The target is an NlpC/P60 domain-containing protein from Flavobacteriales. Its site is formed largely by loops, with contributions from helices and a strand, and presents a mixture of aromatic, small polar and charged side chains.

Target sequence: MRKIVLYTLLIFFITSCSSSKKVVSSSTKNTEISVADKIVWTAVTYKGTPYKYGGTTKKGMDCSGLIYTSFKQRGVAIPRVSYVMAKEGFKISLNEVQRGDLLFFSTSKSRRGINHVGLITSVDGEIKFIHATTSKGVKISSLSENYWKNAFVRAKRVL

The starting design is a helical minibinder of 72 residues: QMEEEFKKMSPEERKMFVNMAVEGVDDYEFDKRHGIKVRPDVEKDIREVIKILAKYGIDPDVVKHGEKLFAQ

A model of the two together, with the target as the first chain:
Amino acid sequence: MRKIVLYTLLIFFITSCSSSKKVVSSSTKNTEISVADKIVWTAVTYKGTPYKYGGTTKKGMDCSGLIYTSFKQRGVAIPRVSYVMAKEGFKISLNEVQRGDLLFFSTSKSRRGINHVGLITSVDGEIKFIHATTSKGVKISSLSENYWKNAFVRAKRVL
Amino acid sequence: QMEEEFKKMSPEERKMFVNMAVEGVDDYEFDKRHGIKVRPDVEKDIREVIKILAKYGIDPDVVKHGEKLFAQ
């Protein structure tokens, strides 16, 4: 009786493991993890990182440093600064943006041009993006917030 | 310390330094303009960047912008 229960538990475990493995494999295969998803996931791991001029590490990042590092860790080349990043890829309308697209902003009142960048994390209901801020470090914000909406210049797909 | 690293930079590295300075100064202005408190260590770094650019006569527009912000 004890040996039969042990074999039954072992068989059940193997069956459960196979079912879990098949479900996980099917989910993984059916929802293949894109490069964009890997990059966004990498960027999210930096949430809470403090702001640091020129920074590209968990000890501190600037706005373009977050994007650069997240791309680089996934083997994708991208320019180091937002102004140059904004010349890459192709323009996407806000109605067509998706997770992994870049949002470019002009944050100066007196200077024209792109000087800030965020990476879209979600488009469900509102456009959310991860970026590094001088006040809060790496955080997720929404394009529905007036000061980000008003600073927005263009969205780009570089992946 | 930042200046000593700047002295060792190639022309391309200095161009990158200037481009990052534009981002940093403008993001600092953005937060201040919206009543968002910037950390003192971040402000110190931005001030140091501006001092370096001023000393070496690089990008007078960024220097003028930064000095105006810090005159308040």
């Amino acid at each position: 009786m004890r040996k039969i229960v042990l074999y039954t538990l072992l068989i059940f475990f193997i069956t459960s493991c196979s079912s879990s493995k098949k479900v996980v494999s099917s989910s993984t295969k059916n929802t293949e993890i894109s490069v964009a998803d890997k990059i966004v996931w990498t960027a999210v791991t930096y949430k809470g990182t403090p702001y640091k001029y020129g920074g590209t590490t968990k000890k501190g990042m600037d706005c373009s440093g977050l994007i650069y590092t997240s791309f680089k860790q996934r083997g994708v080349a991208i320019p180091r600064v937002s102004y140059v990043m904004a010349k890459e890829g192709f323009k996407i309308s806000l109605n067509e943006v998706q997770r992994g697209d870049l949002l470019f902003f002009s944050t100066s009142k007196s200077r024209r041009g792109i000087n800030h960048v965020g990476l879209i994390t979600s488009v469900d209901g509102e456009i959310k993006f991860i970026h590094a801020t001088t006040s809060k470090g790496v955080k997720i914000s929404s394009l529905s917030e007036n000061y980000w909406k008003n600073a927005f210049v263009r969205a780009k797909r570089v992946l | 310390q930042m200046e000593e690293e700047f002295k060792k930079m190639s022309p391309e590295e200095r161009k990158m330094f200037v481009n990052m300075a534009v981002e940093g100064v403008d993001d600092y202005e953005f937060d201040k303009r919206h009543g968002i408190k910037v950390r003192p260590d971040v402000e110190k770094d931005i001030r140091e960047v501006i001092k370096i650019l001023a000393k070496y006569g690089i990008d007078p527009d960024v220097v003028k912008h930064g000095e105006k912000l810090f005159a308040q």

All structures and binding outcomes described here come from computation, and none has been measured. The binder meets the site mainly through helix 2, with further contacts from helices 3 and 4. Each variant is built on the best design so far and compared with it.

Should Met16Ser and Glu29Val be adopted, the target is predicted to be held far more weakly. In the starting design, Met16 of helix 2 rests against target Arg80, while Glu29 hydrogen bonds to target Ser108 and the backbone of Lys109. Serine has less reach than methionine, and a valine side chain cannot form hydrogen bonds. The variant cannot be placed reliably on the target, and either mutation could be responsible.

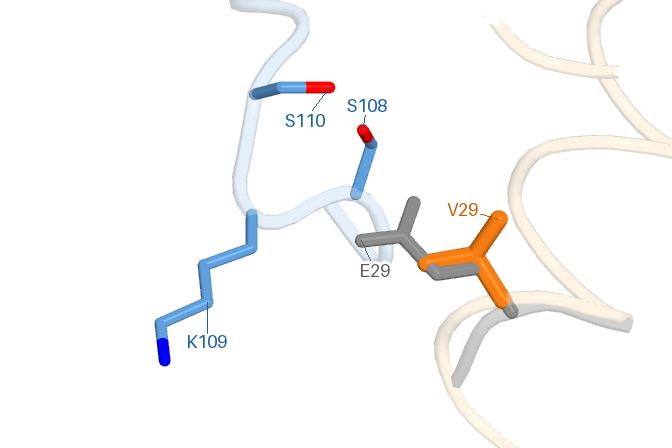
Glu29Val is laid onto the earlier design's pose near target Ser108, Lys109 and Ser110, with the old side chain gray, the new one orange and target residues blue. Throughout, dashed lines are the polar contacts of just the one model drawn; the text goes by what most predictions agree on, which may be fewer bonds.

Modeling suggests that, with Val62Leu, the binder gains affinity for the target. Val62 in helix 4 only grazes target Arg111, and the leucine makes no consistent target contact in this variant. Elsewhere, binder Ile36 comes to lie against target Tyr147, so the benefit may be indirect, but the contacts at position 62 do not explain it. The mutation is carried forward.

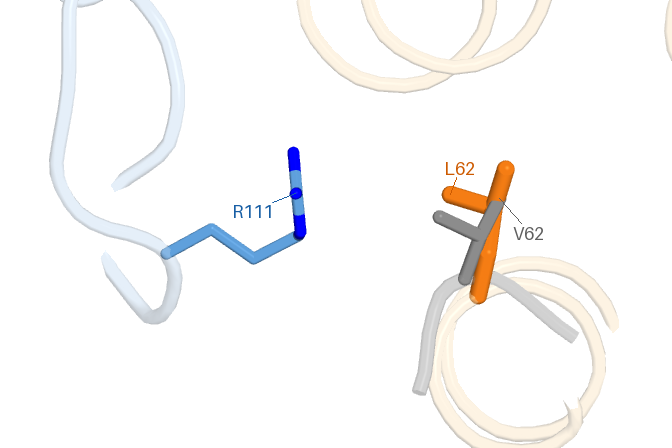
Val62Leu is shown beside target Arg111.

Met16Asp with Val49Tyr leaves the design a far weaker binder in the prediction. Beforehand, Met16 lies against target Arg80 and Val49 of helix 3 against target Tyr53; afterwards, no dependable binding arrangement emerges. Aspartate could in principle pair with arginine, but it gives up the long nonpolar chain, and tyrosine may be too bulky for the valine's place. The two effects cannot be separated, and neither mutation is kept.

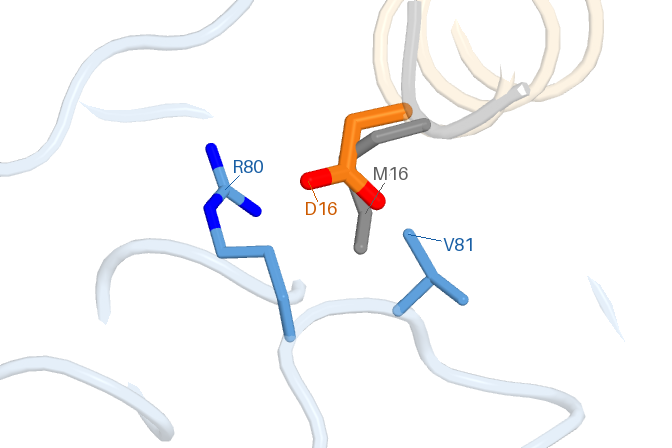
Met16Asp is laid onto the earlier design's pose near target Arg80 and Val81.

Asp45Trp with Val49Phe amounts to a large predicted loss for binding. These helix 3 mutations remove the salt bridge from Asp45 to target Lys52 and enlarge the side chain facing target Tyr53. The variant has no well-defined position on the target, so lost charge pairing and crowding are only plausible causes. The pair is set aside.

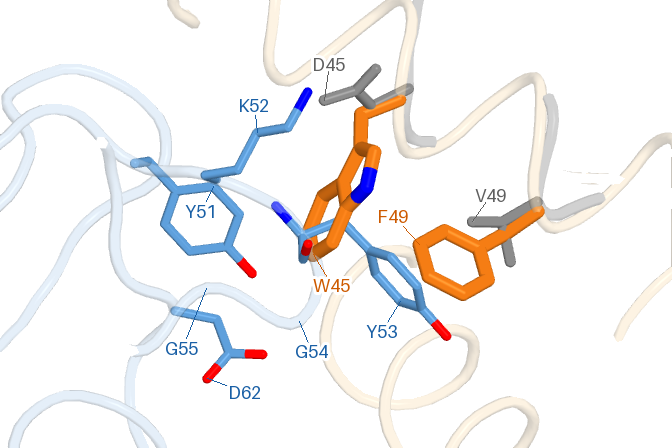
Asp45Trp and Val49Phe are laid onto the earlier design's pose near target Tyr51, Lys52 and Tyr53.

Versus the best design so far, the Asp26Gly variant is predicted to be the stronger binder. Asp26 in helix 2 contacts target Ser108, hydrogen bonds to Asn115 and forms a salt bridge with Arg111. Glycine gives these up, but the backbones of binder residues 26 and 27 now hydrogen bond to target Thr107, and binder Asp59 takes over the pairing with Arg111. These gains appear to outweigh the loss of contact between binder Met20 and target Arg80, and the approach of binder Arg33 to the like-charged target Lys109. The mutation is carried forward.

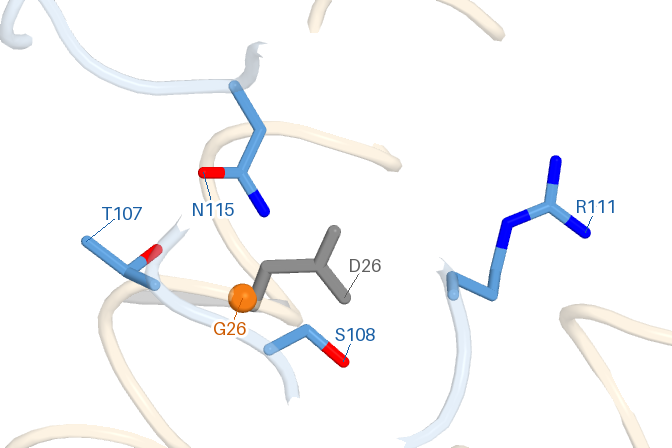
Asp26Gly is shown with target Thr107, Ser108, Arg111 and Asn115.

If Met20Lys is made, binding is expected to be essentially untouched. Met20 in helix 2 sits against target Tyr53 and Gly54. Lysine retains the Tyr53 contact and reaches target Arg80, bringing two positive charges together, while the backbone hydrogen bond between binder Ala21 and Tyr53 disappears. The long hydrocarbon stem of lysine probably stands in for methionine. Met20 is retained.

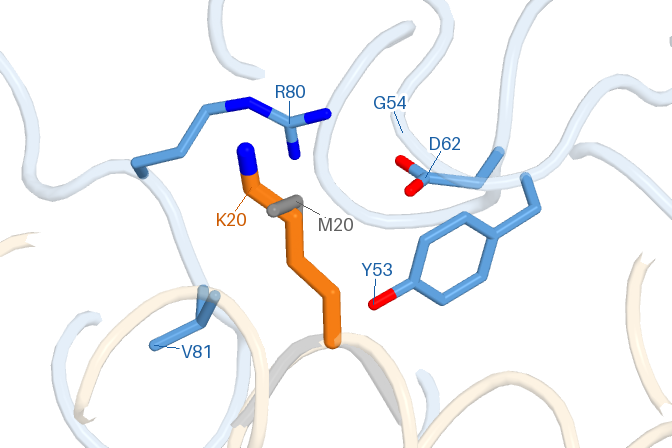
Met20Lys is shown with target Tyr53, Gly54 and Arg80.

Should Gly24Gln be adopted, the modeled hold on the target becomes far weaker. Gly24 in helix 2 makes only glancing contact with target Tyr51, whereas glutamine presses against both Tyr51 and Tyr53. The added contact does not help, perhaps because a long polar side chain fits poorly where the helix passes close to these rings. Gly24 stays.

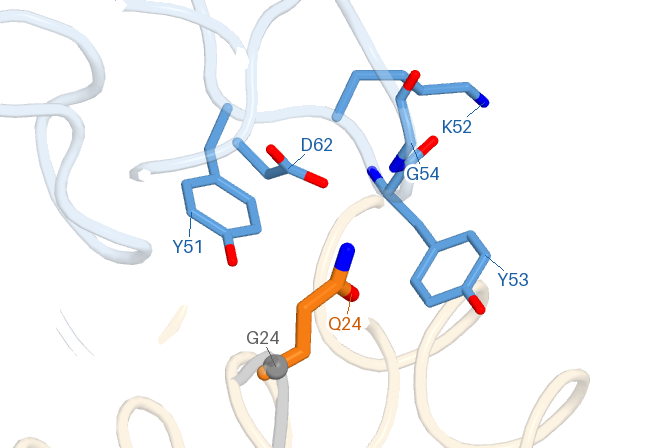
Gly24Gln is shown with target Tyr51, Lys52 and Tyr53.

Modeling suggests that, with Glu29Asp, the binder retains about the same affinity. The shorter acid keeps the hydrogen bond to the backbone of target Lys109 but loses its contacts with Ser108. A contact that binder Leu62 has by now formed with target Arg111 is also lost. The Ser108 interaction thus seems dispensable, although with no gain the design keeps Glu29.

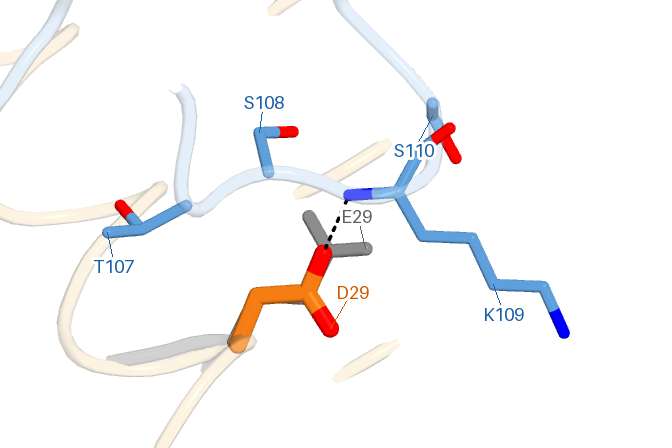
Glu29Asp is shown beside the target loop from Thr107 to Ser110.

Ile46Leu leaves the design a stronger binder, as computed. Both isomers at this helix 3 position merely brush target Tyr53. Elsewhere, binder Met20 regains target Arg80 and binder Arg33 no longer has its charge close to target Lys109, while binder Ala21 and Glu23 lose contacts with target Tyr53 and Val81, respectively. The altered branching may adjust how helix 2 is seated. The mutation is carried forward.

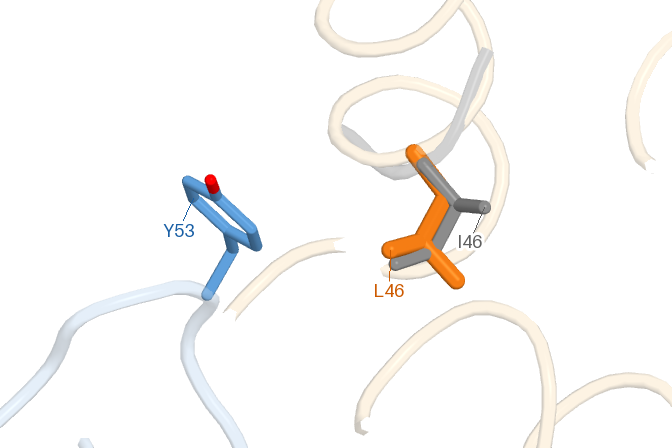
Ile46Leu is shown beside target Tyr53.

Met16Val with Gly26Met is roughly neutral for predicted binding. Val16 still meets target Arg80, and Met26 trades the backbone hydrogen bond to target Thr107 for packing against Ser108, Arg111 and Asn115. Binder Asp27 also loses its backbone bond to Thr107 but gains a hydrogen bond to Asn115. Binder Glu29 leaves Ser108, while binder Asp31 and Ile36 engage target Tyr147. Gains and losses apparently balance, and neither mutation is kept.

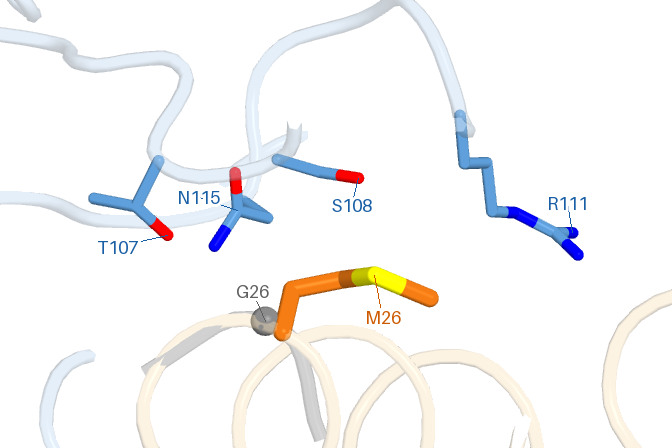
Gly26Met is shown with target Thr107, Ser108, Arg111 and Asn115.

Versus the best design so far, the variant carrying Met20Gln and Arg33Ser is expected to bind far more weakly. Met20 spans target Tyr53, Gly54 and Arg80, of which the more polar glutamine keeps only Tyr53. Arg33, further along helix 2, hydrogen bonds to the backbone of target Thr107 and lies along Lys109, whereas the short serine makes no lasting contact. Either loss could account for the result, and both original residues remain.

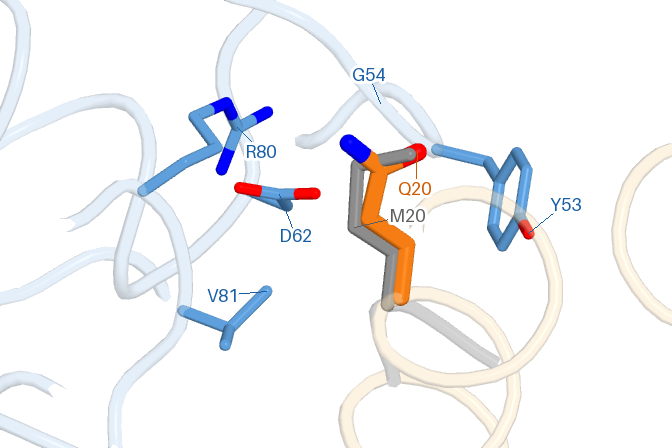
Met20Gln is shown with target Tyr53, Gly54 and Arg80.

If Gly26His is made, binding is predicted to be severely compromised. Histidine contacts only target Ser108, the backbone bonds from binder residues 26 and 27 to target Thr107 disappear, and binder Glu29 loses Ser108. Size alone is an unlikely cause, since methionine is tolerated here alongside Met16Val. The rigid ring may fail to supply the replacement contacts that a flexible chain can find. Gly26 is retained.

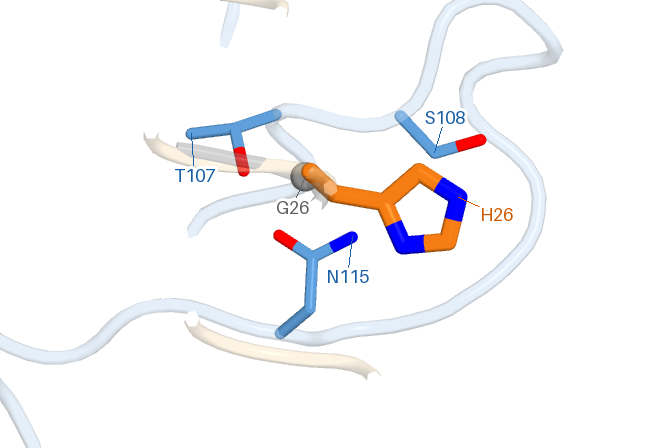
Gly26His is shown with target Thr107, Ser108 and Asn115.

Should Phe30Ile be adopted, the target is expected to be held far more weakly. Phe30 in helix 2 nestles among target Thr107, Tyr147 and Trp148, while isoleucine reaches only Tyr147. Binder Met20 also loses target Gly54 and Arg80, and a new hydrogen bond from binder His65 to target Ser108 does not compensate. A branched aliphatic side chain seems a poor substitute for a flat ring here, and it is not kept.

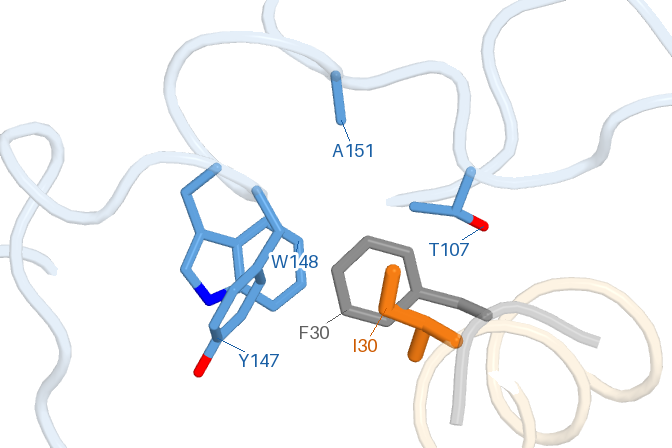
Phe30Ile is shown with target Thr107, Tyr147, Trp148 and Ala151.

Modeling suggests that, with Phe30Ala, the binder loses affinity. Alanine still touches target Thr107 and Tyr147 but not Trp148. Binder Met20 loses target Arg80, while binder Asn19 and Ala21 gain hydrogen bonds to target Tyr83 and Tyr53, respectively. The penalty is milder than for isoleucine, suggesting that an ill-fitting shape costs more here than an unfilled space. Phe30 stays.

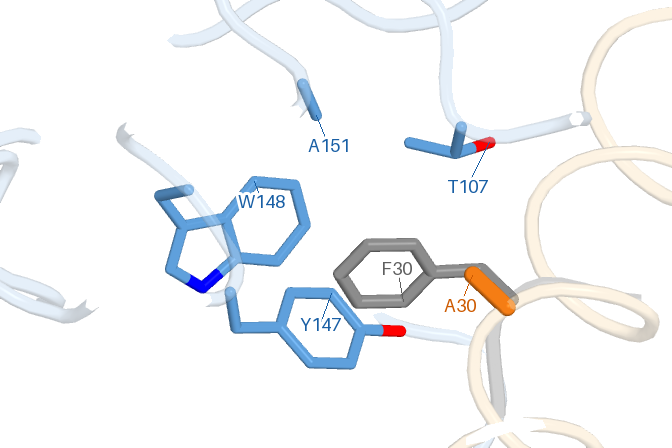
Phe30Ala is shown with target Thr107, Tyr147, Trp148 and Ala151.

Asn19Gly with Glu67Arg leaves the design a stronger binder in the prediction. Asn19 in helix 2 lies against target Val81 and Tyr83, which glycine only skims, and position 67 in helix 4 has no persistent target contact before or after. Binder Glu23 gains packing against target Ser82, while binder Asp31 loses a hydrogen bond to target Ser135. Removing the asparagine side chain may let Glu23 settle closer, but neither mutation can be credited alone. Both are carried forward.

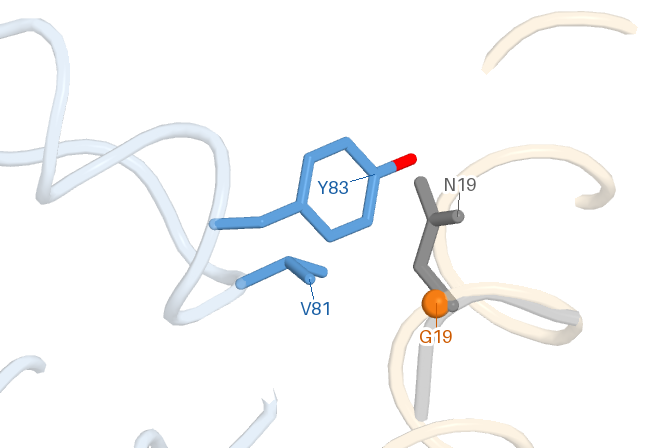
Asn19Gly is shown with target Val81 and Tyr83.

Glu23Lys amounts to a large loss for computed binding. Glu23 in helix 2 hydrogen bonds to target Ser64 and to the side chain and backbone of Ser82, and it contacts Cys63 and Asn115. Although nearby target Asp62 might seem to invite a positive charge, the lysine variant yields no reliable complex. The pocket probably depends on a hydrogen bond acceptor, which the lysine side chain cannot provide. Glu23 is retained.

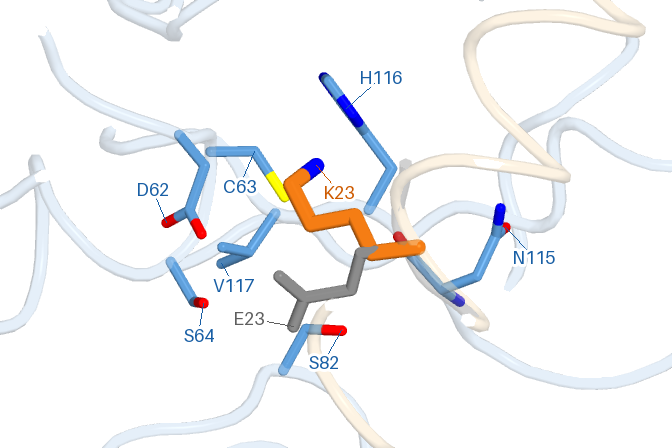
Glu23Lys is laid onto the earlier design's pose near target Asp62, Cys63, Ser64 and Ser82.

The best design overall combines Asn19Gly, Asp26Gly, Ile46Leu, Val62Leu and Glu67Arg. It is predicted to bind far better than the starting design, and its interface is modeled with confidence.

Final sequence: QMEEEFKKMSPEERKMFVGMAVEGVGDYEFDKRHGIKVRPDVEKDLREVIKILAKYGIDPDLVKHGRKLFAQ

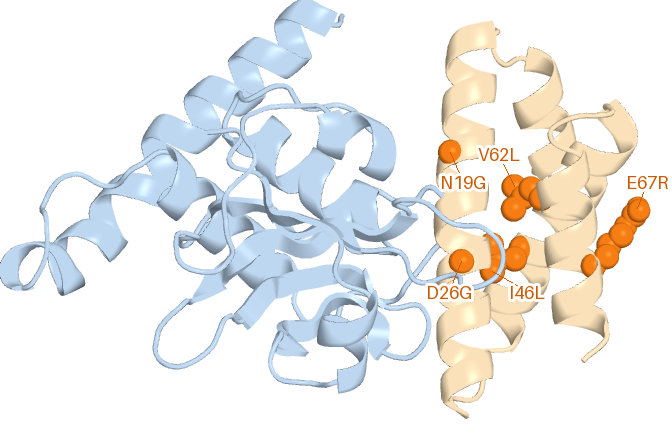
The final complex is shown with the target pale blue, the binder pale orange and the side chains that differ from the start as orange spheres.

For this target, the predictions favor a binder helix anchored by Glu23, which bonds to target Ser64 and Ser82, and by Phe30, whose ring meets target Tyr147 and Trp148. Binder Asp27 and Asp31, which are not varied, add hydrogen bonds to target Thr107, His116 and Thr134. Glycine is favored at binder positions 24 and 26, where the helix passes target loops. Position 20 accepts a long side chain, methionine or lysine, against target Tyr53, and position 29 accepts either acid. Leucines at binder positions 46 and 62 help despite modest direct contact, as does the Gly19 and Arg67 pair.

The predictions disfavor lysine at binder position 23, glutamine at 24, histidine at 26, and isoleucine or alanine at 30. On the less certain evidence of paired mutations, they also favor keeping a nonpolar residue at 16, arginine at 33 and an acid at 45 opposite target Lys52, and avoiding bulky aromatic side chains at 49.